Scientist: The target is a Bacillus phage tail spike protein, possibly just one domain of it: MSKANHLLHIVDYKTDQIIGVIQEKNYWNDIRQWEIKNNIDQLEFNTMDGTKESAKLMQQNLIVKQTRDGTFVSYVITESEQDATDRSKKIHALGEHTKLKKAAVIKPQTLQA

The starting binder is a nanobody, numbered sequentially along its chain: QVQLVESGGGLVQPRGSLRLSCAASGFTGRPLAMSWYRQAPGKEREMVSTIIRPGGYTNYSDSVKGRFTISRDNAKNTVYLHMNSLKPEDTAVYYCNAWTIRGSPWGQGTQVTVSS

This is the structural model for those sequences.
Amino acid sequence: MSKANHLLHIVDYKTDQIIGVIQEKNYWNDIRQWEIKNNIDQLEFNTMDGTKESAKLMQQNLIVKQTRDGTFVSYVITESEQDATDRSKKIHALGEHTKLKKAAVIKPQTLQA
Amino acid sequence: QVQLVESGGGLVQPRGSLRLSCAASGFTGRPLAMSWYRQAPGKEREMVSTIIRPGGYTNYSDSVKGRFTISRDNAKNTVYLHMNSLKPEDTAVYYCNAWTIRGSPWGQGTQVTVSS
């Protein structure tokens, strides 16, 4: 059984609602590049093309995952690459930078490519 | 006004049980996740349990697995933490947290004290 912190949640950028989930068994070659010095946080992974969930992996939609300390991080999908040979899709996504104050709600940030 | 209101804390004997509640209101949409954290005196705040809105996926810290259960009342936008087999180490202020794309507000906390 997949643990909650191994799920990739798909969030619709227009509504901020979760519209799908990709379980650990359904994605591979997942790589997070995190470099504090350069303010870089990037995510890429492969999944099967042609599924209900993969159809929701569109530019501007978000990938949200839980980190080990229990907090959630979000990534804006910027690019997808299809490979017809193995019917896979590779997703590239850029992390959002959000500062949270105790007991405060942060205004939405404008997303950049 | 976004509000998270915890309730259900109190004094309980070891091996006792408590149920905490967290009522959420004022959100423009439903949070992606609702979590319980706790903070004991002199310690860092730590995650206890999380429930994710679609599908009801859950996560637990190792220290509470098998003893605590998180659940959600879909109709009331309320999350519960059922705490069983309580130990003195569970003594802490328990905080509710909601995560959304736009922010991650906290409740004011409810004290749980496990003492003979």

Where do they meet?

Colleague: Mostly on the target's strands, where nonpolar Ile18, Val21, Val64 and Phe72 lie among polar His9, Asp16, Gln17 and Gln66. All three of the nanobody's CDR loops take part, along with some framework. Every structure here is computed, and every change in binding is a prediction rather than a measurement. Each design is built on and compared with the best so far, the template.

Scientist: What does N59R do?

Colleague: The modelled interface deteriorates sharply. Asn59 in CDR2 touches the target's Ala4 and hydrogen-bonds to its Gln66. Arginine may be too long for that spot, but the design has no reliable pose to check.

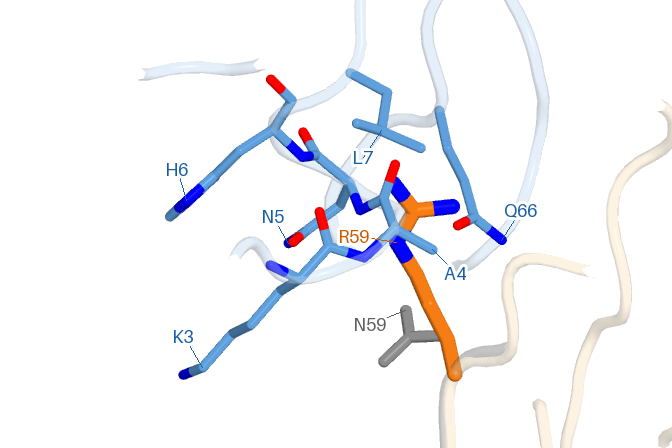
N59R near the target's Ala4 and Gln66, with the old side chain gray, the new one orange and target residues blue. Only one of the repeated predictions is pictured each time, with dashes for its possible hydrogen bonds; the description keeps to bonds found in a majority of the models.

Scientist: And Y57G?

Colleague: It ranks lower. Tyr57 in CDR2 rests on the target's Leu7 and Val21 and hydrogen-bonds to its Gln23. Glycine has no side chain for either job, and the binder's placement becomes uncertain.

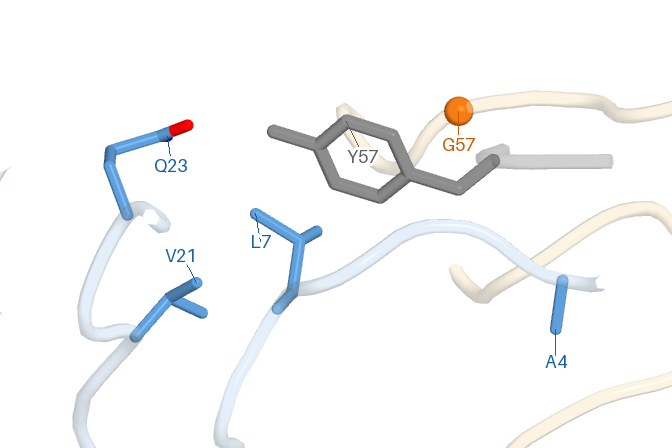
Y57G with the target's Leu7, Val21 and Gln23.

Scientist: How about T58V/R102I?

Colleague: Predicted binding is greatly reduced, with no dependable pose. Thr58 in CDR2 only grazes the target's Ala4, while Arg102 in CDR3 forms a salt bridge with its Asp16. Isoleucine cannot pair with that charge, though either substitution could be responsible.

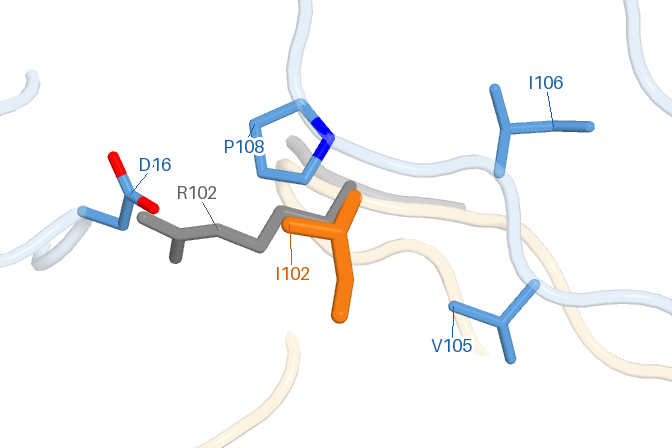
R102I near the target's Asp16.

Scientist: What about L32K/R53Y?

Colleague: That scores far below the template. Leu32 in CDR1 lies against the target's Ile18, Val64 and Phe72, and Arg53 in CDR2 hydrogen-bonds to its Gln17. A charge may suit that greasy patch poorly, but the pose is unresolved and the two effects are entangled.

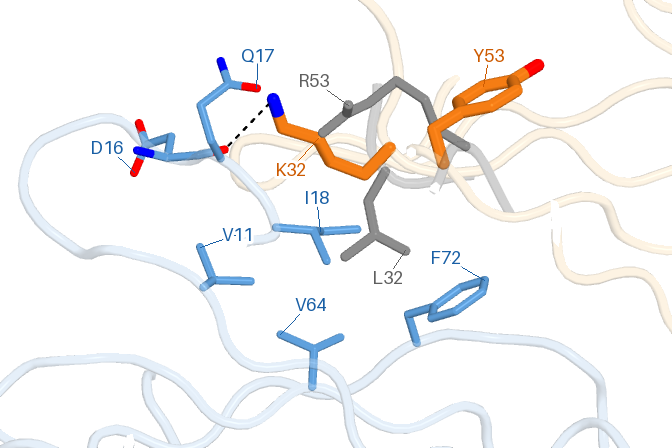
L32K/R53Y with the target's Gln17, Ile18, Val64 and Phe72.

Scientist: I52L/R102N?

Colleague: The pair is predicted to be very damaging. Ile52 in CDR2 sits against the target's His9 and Phe72. Leucine branches differently, and neutral asparagine gives up the salt bridge to the target's Asp16. Either might explain why no clear pose emerges.

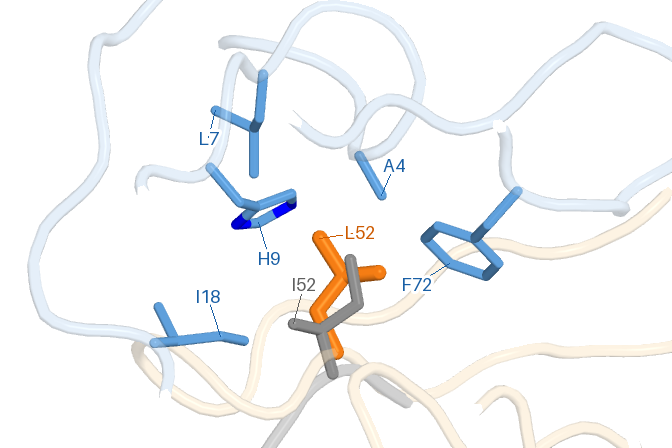
I52L beside the target's His9 and Phe72.

Scientist: How does R30S/N59E fare?

Colleague: It ranks much lower and finds no settled position. Arg30 in CDR1 merely brushes the target's Gln17. Like arginine earlier, glutamate puts a longer, charged side chain at binder position 59, possibly upsetting the bond to the target's Gln66, although R30S may contribute.

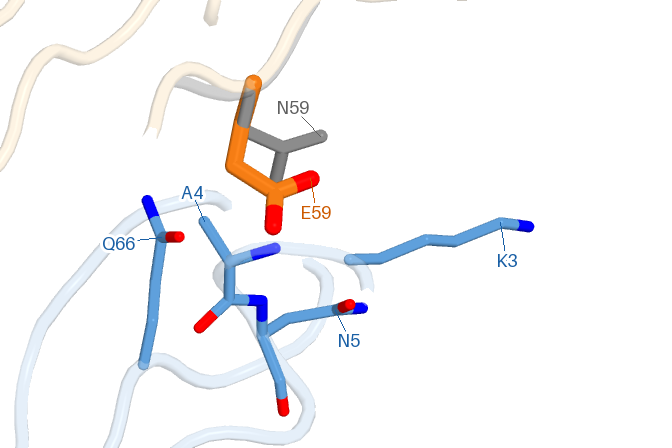
N59E near the target's Ala4 and Gln66.

Scientist: And I52W/I101L?

Colleague: The modelled interface improves, and this becomes the template. The pose shifts, with Trp52 keeping the target's His9 and Phe72 and also reaching its Ile18 and Val64. In CDR3, Ile101 touches the target's Val11, Asp16 and Leu62, whereas Leu101 keeps only Asp16. The broad indole ring covering nonpolar surface is a plausible cause, but neither substitution appears alone.

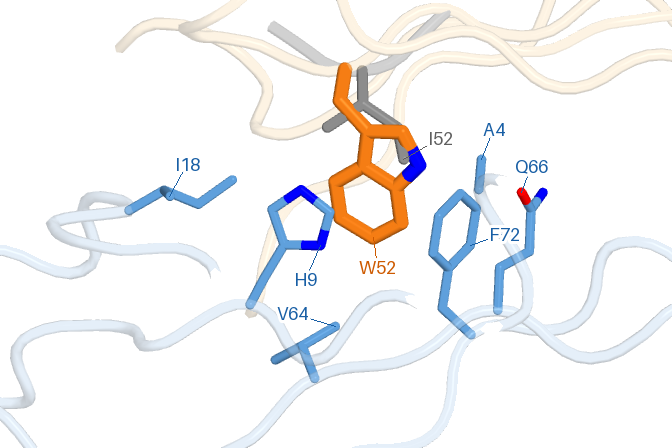
I52W among the target's His9, Ile18, Val64 and Phe72.

Scientist: What does G55Y do?

Colleague: Predicted binding is improved, so it is carried forward. Gly55 in CDR2 makes no lasting contact. With a shift in pose, Tyr55 lies along the target's Ile18, Ile19, Gly20 and Val21 and hydrogen-bonds to the Ile19 backbone. A flat ring with a polar tip seems well suited to that exposed strand.

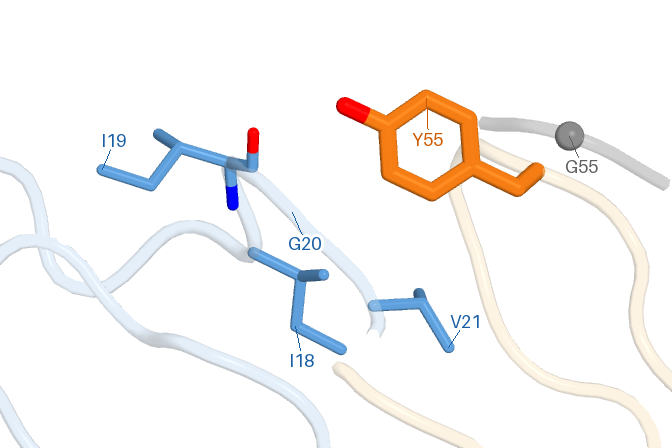
G55Y with the target's Ile18, Ile19, Gly20 and Val21.

Scientist: Y57K?

Colleague: It scores far below the new template, without a trustworthy pose. Flexible, charged lysine presumably cannot replace the ring lying on the target's Leu7 and Val21, or hold the bond to its Gln23.

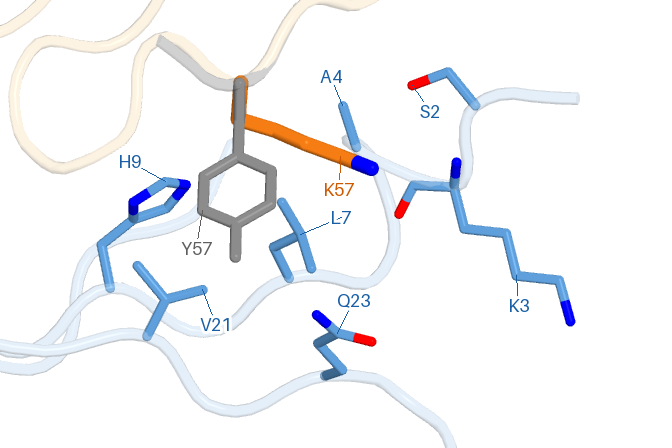
Y57K near the target's Leu7, Val21 and Gln23.

Scientist: How about G26Y/Y57P?

Colleague: The modelled interface deteriorates badly. Position 26 in CDR1 makes no steady contact before or after. Pro57 still touches the target's Leu7 but loses its Val21 and Gln23. That fits the other replacements of Tyr57, though G26Y could add to the cost.

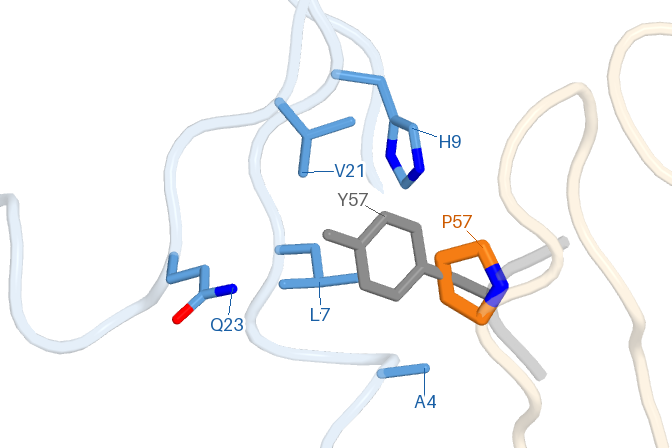
Y57P with the target's Leu7, Val21 and Gln23.

Scientist: And L32K by itself?

Colleague: Predicted binding is much reduced. In this template Leu32 leans on the target's Ile18. Lys32 keeps that contact, meets the target's Asp16 and hydrogen-bonds to its backbone, while the binder's Leu101 picks up the target's Leu62. Added contacts need not help: partly burying a charge may cost more than they return.

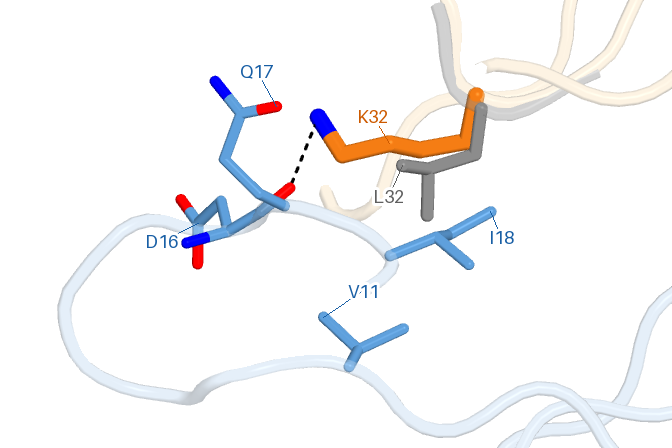
L32K beside the target's Asp16 and Ile18.

Scientist: What about S104V?

Colleague: It ranks far lower, and the pose is no longer well defined. Ser104 in CDR3 has no stable contact with the target, so contacts don't explain this. Valine might alter the loop's shape.

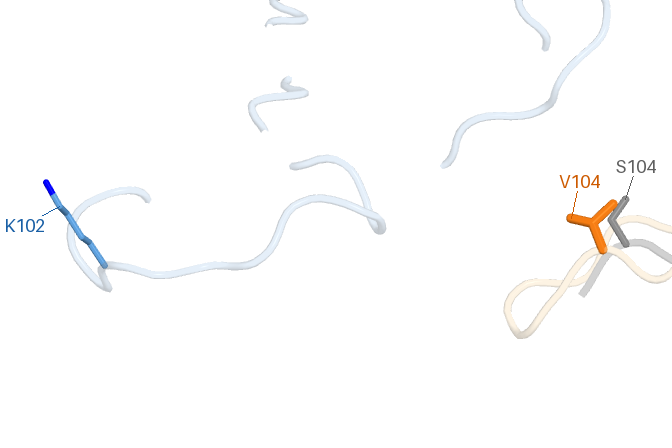
S104V with the target's Lys102.

Scientist: T50I/W52P?

Colleague: This is predicted to be highly damaging, with no convincing pose. Thr50 in CDR2 hydrogen-bonds to the target's Gln66 and touches its Phe72. Isoleucine lacks the hydroxyl, while proline removes the large ring spanning the target's His9, Ile18, Val64, Lys65 and Phe72. Both losses could matter.

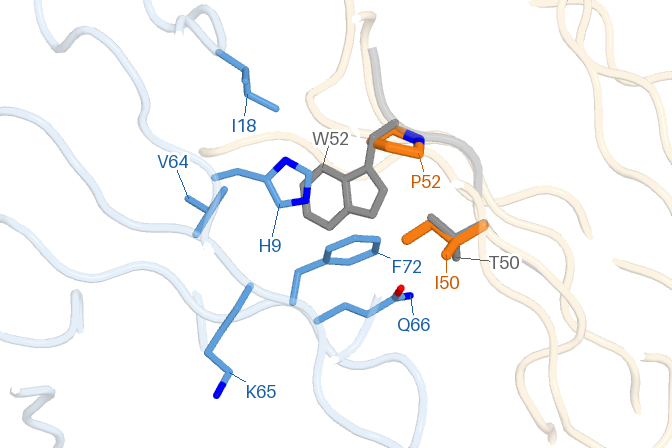
T50I/W52P among the target's His9, Ile18, Val64, Gln66 and Phe72.

Scientist: How does L101Y/S104M do?

Colleague: It scores well below the template, and its placement is unclear. Leu101 rests against the target's Asp16, where tyrosine may be too bulky. But the binder's Ser104, already sensitive despite lacking contacts, changes too.

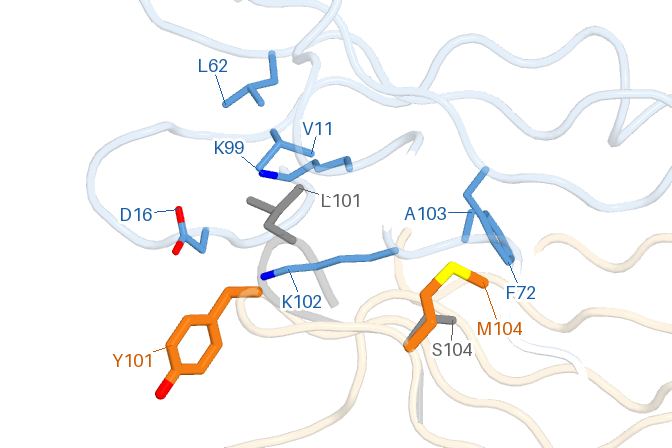
L101Y/S104M near the target's Val11, Asp16 and Leu62.

Scientist: And R53T/L101N?

Colleague: Predicted binding is strongly reduced, with no firm pose. By now the binder's Arg53 only skims the target's Ile18. Swapping Leu101 for polar asparagine could weaken packing by the target's Asp16, but R53T cannot be excluded.

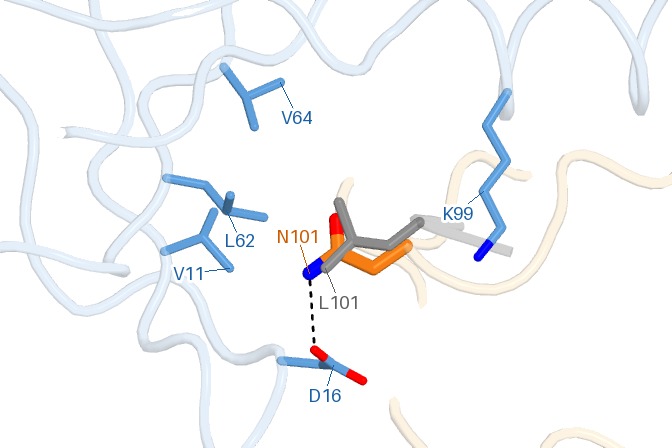
L101N with the target's Val11, Asp16 and Leu62.

Scientist: T50G/P105V?

Colleague: The modelled interface deteriorates severely, leaving the pose uncertain. Glycine removes Thr50's bond to the target's Gln66 and its packing on Phe72. Pro105 in CDR3 has no regular contact, though replacing it could loosen the loop.

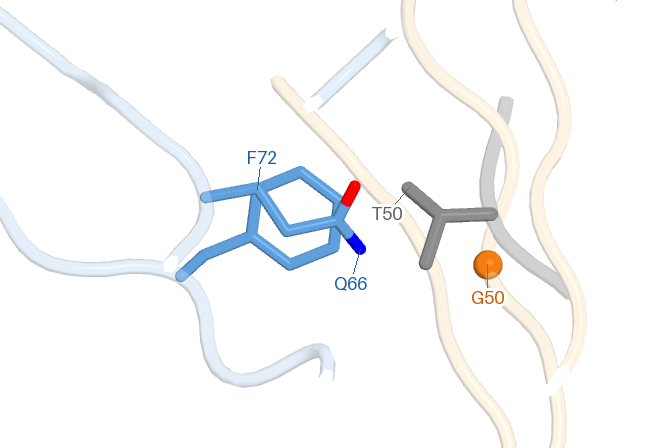
T50G beside the target's Gln66 and Phe72.

Scientist: What about A33M/S104I?

Colleague: That ranks much lower and yields no credible pose. Ala33 in CDR1 nestles against the target's Phe72, where methionine may not fit. The binder's Ser104 is also replaced, which might be enough alone.

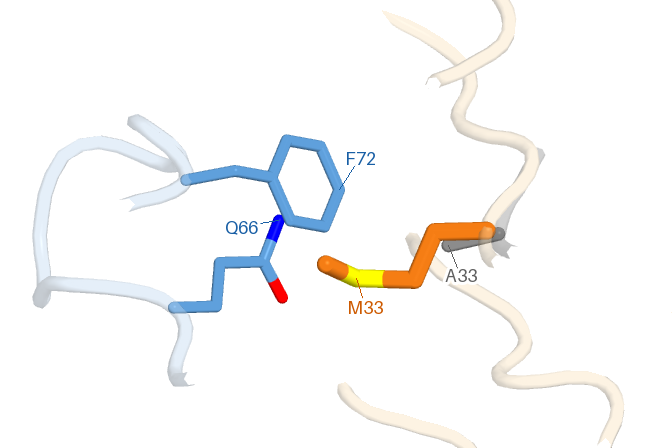
A33M near the target's Gln66 and Phe72.

Scientist: And R53L/P105Y?

Colleague: The pair is predicted to be advantageous and joins the template. Leu53, like arginine, scarcely meets the target's Ile18, and Tyr105, like proline, makes no steady contact. The pose shifts, however. The binder's Arg30 now hydrogen-bonds to the target's Gln17 through side chain and backbone, and its Leu32 also settles against Gln17, while its Pro54 leaves the target's Ile18. The benefit looks indirect and can't be assigned to either substitution.

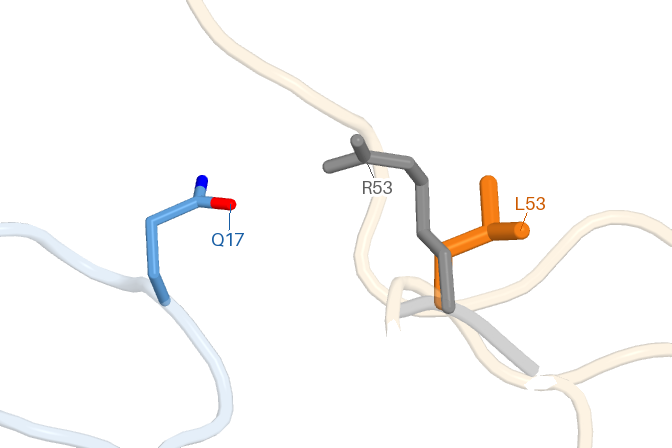
R53L with the target's Gln17.

Scientist: What does W99Y do?

Colleague: Predicted binding is essentially unchanged, so the template keeps Trp99. Either ring at this CDR3 position lies against the target's Val64 and Phe72, suggesting that the smaller aromatic covers what matters.

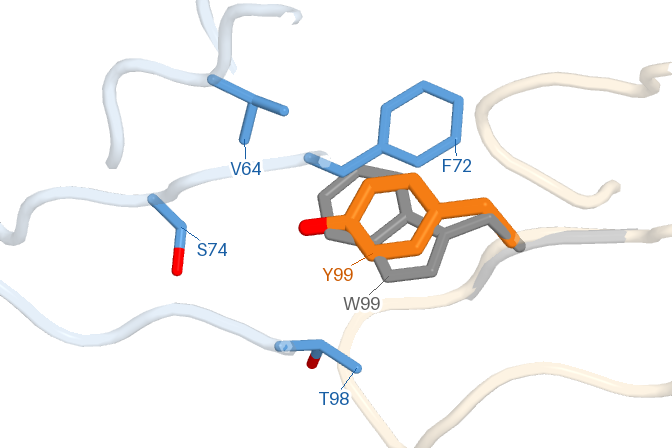
W99Y beside the target's Val64 and Phe72.

Scientist: Which design is best overall?

Colleague: The one carrying I52W/R53L/G55Y/I101L/P105Y, which ranks far above the start and has a confidently modelled interface: QVQLVESGGGLVQPRGSLRLSCAASGFTGRPLAMSWYRQAPGKEREMVSTIWLPYGYTNYSDSVKGRFTISRDNAKNTVYLHMNSLKPEDTAVYYCNAWTLRGSYWGQGTQVTVSS

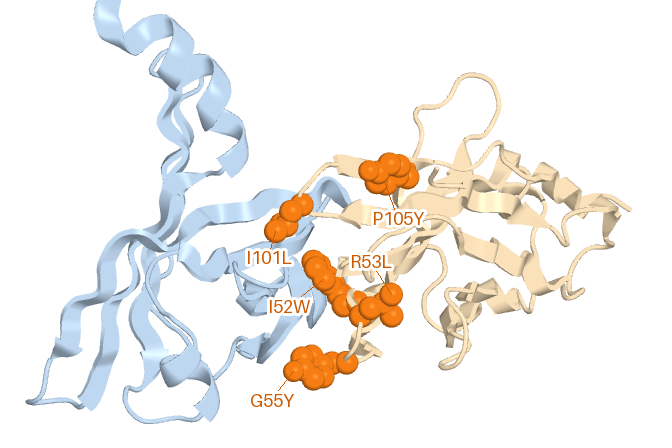
The final complex, with the target pale blue, the binder pale orange and side chains that differ from the start as orange spheres.

Scientist: So what does this target want from a binder?

Colleague: The predictions favor aromatic rings over its nonpolar strand surface. That means the binder's Trp52 across the target's His9, Ile18, Val64 and Phe72, Tyr55 along its Ile18 to Val21, and Tyr57 on its Leu7 and Val21, bonded to Gln23. At binder position 99, tryptophan or tyrosine serves. Single substitutions give the clearest support for Tyr55 and Tyr57.

Around those rings, they favor the binder's compact, polar Thr50 and Asn59 bonding to the target's Gln66, and small Ala33 against its Phe72, though this rests largely on paired substitutions. The best design also has Leu32 by the target's Ile18, Leu101 by its Asp16 and Leu62, and Arg30 bonded to its Gln17. Framework Tyr37 and Met47, never varied, meet the target's Gly70.

In the binder, the predictions argue against lysine at 32, long charged side chains at 59, losing the ring at 57, and hydrophobic replacements for Ser104, even though that serine has no steady contact with the target.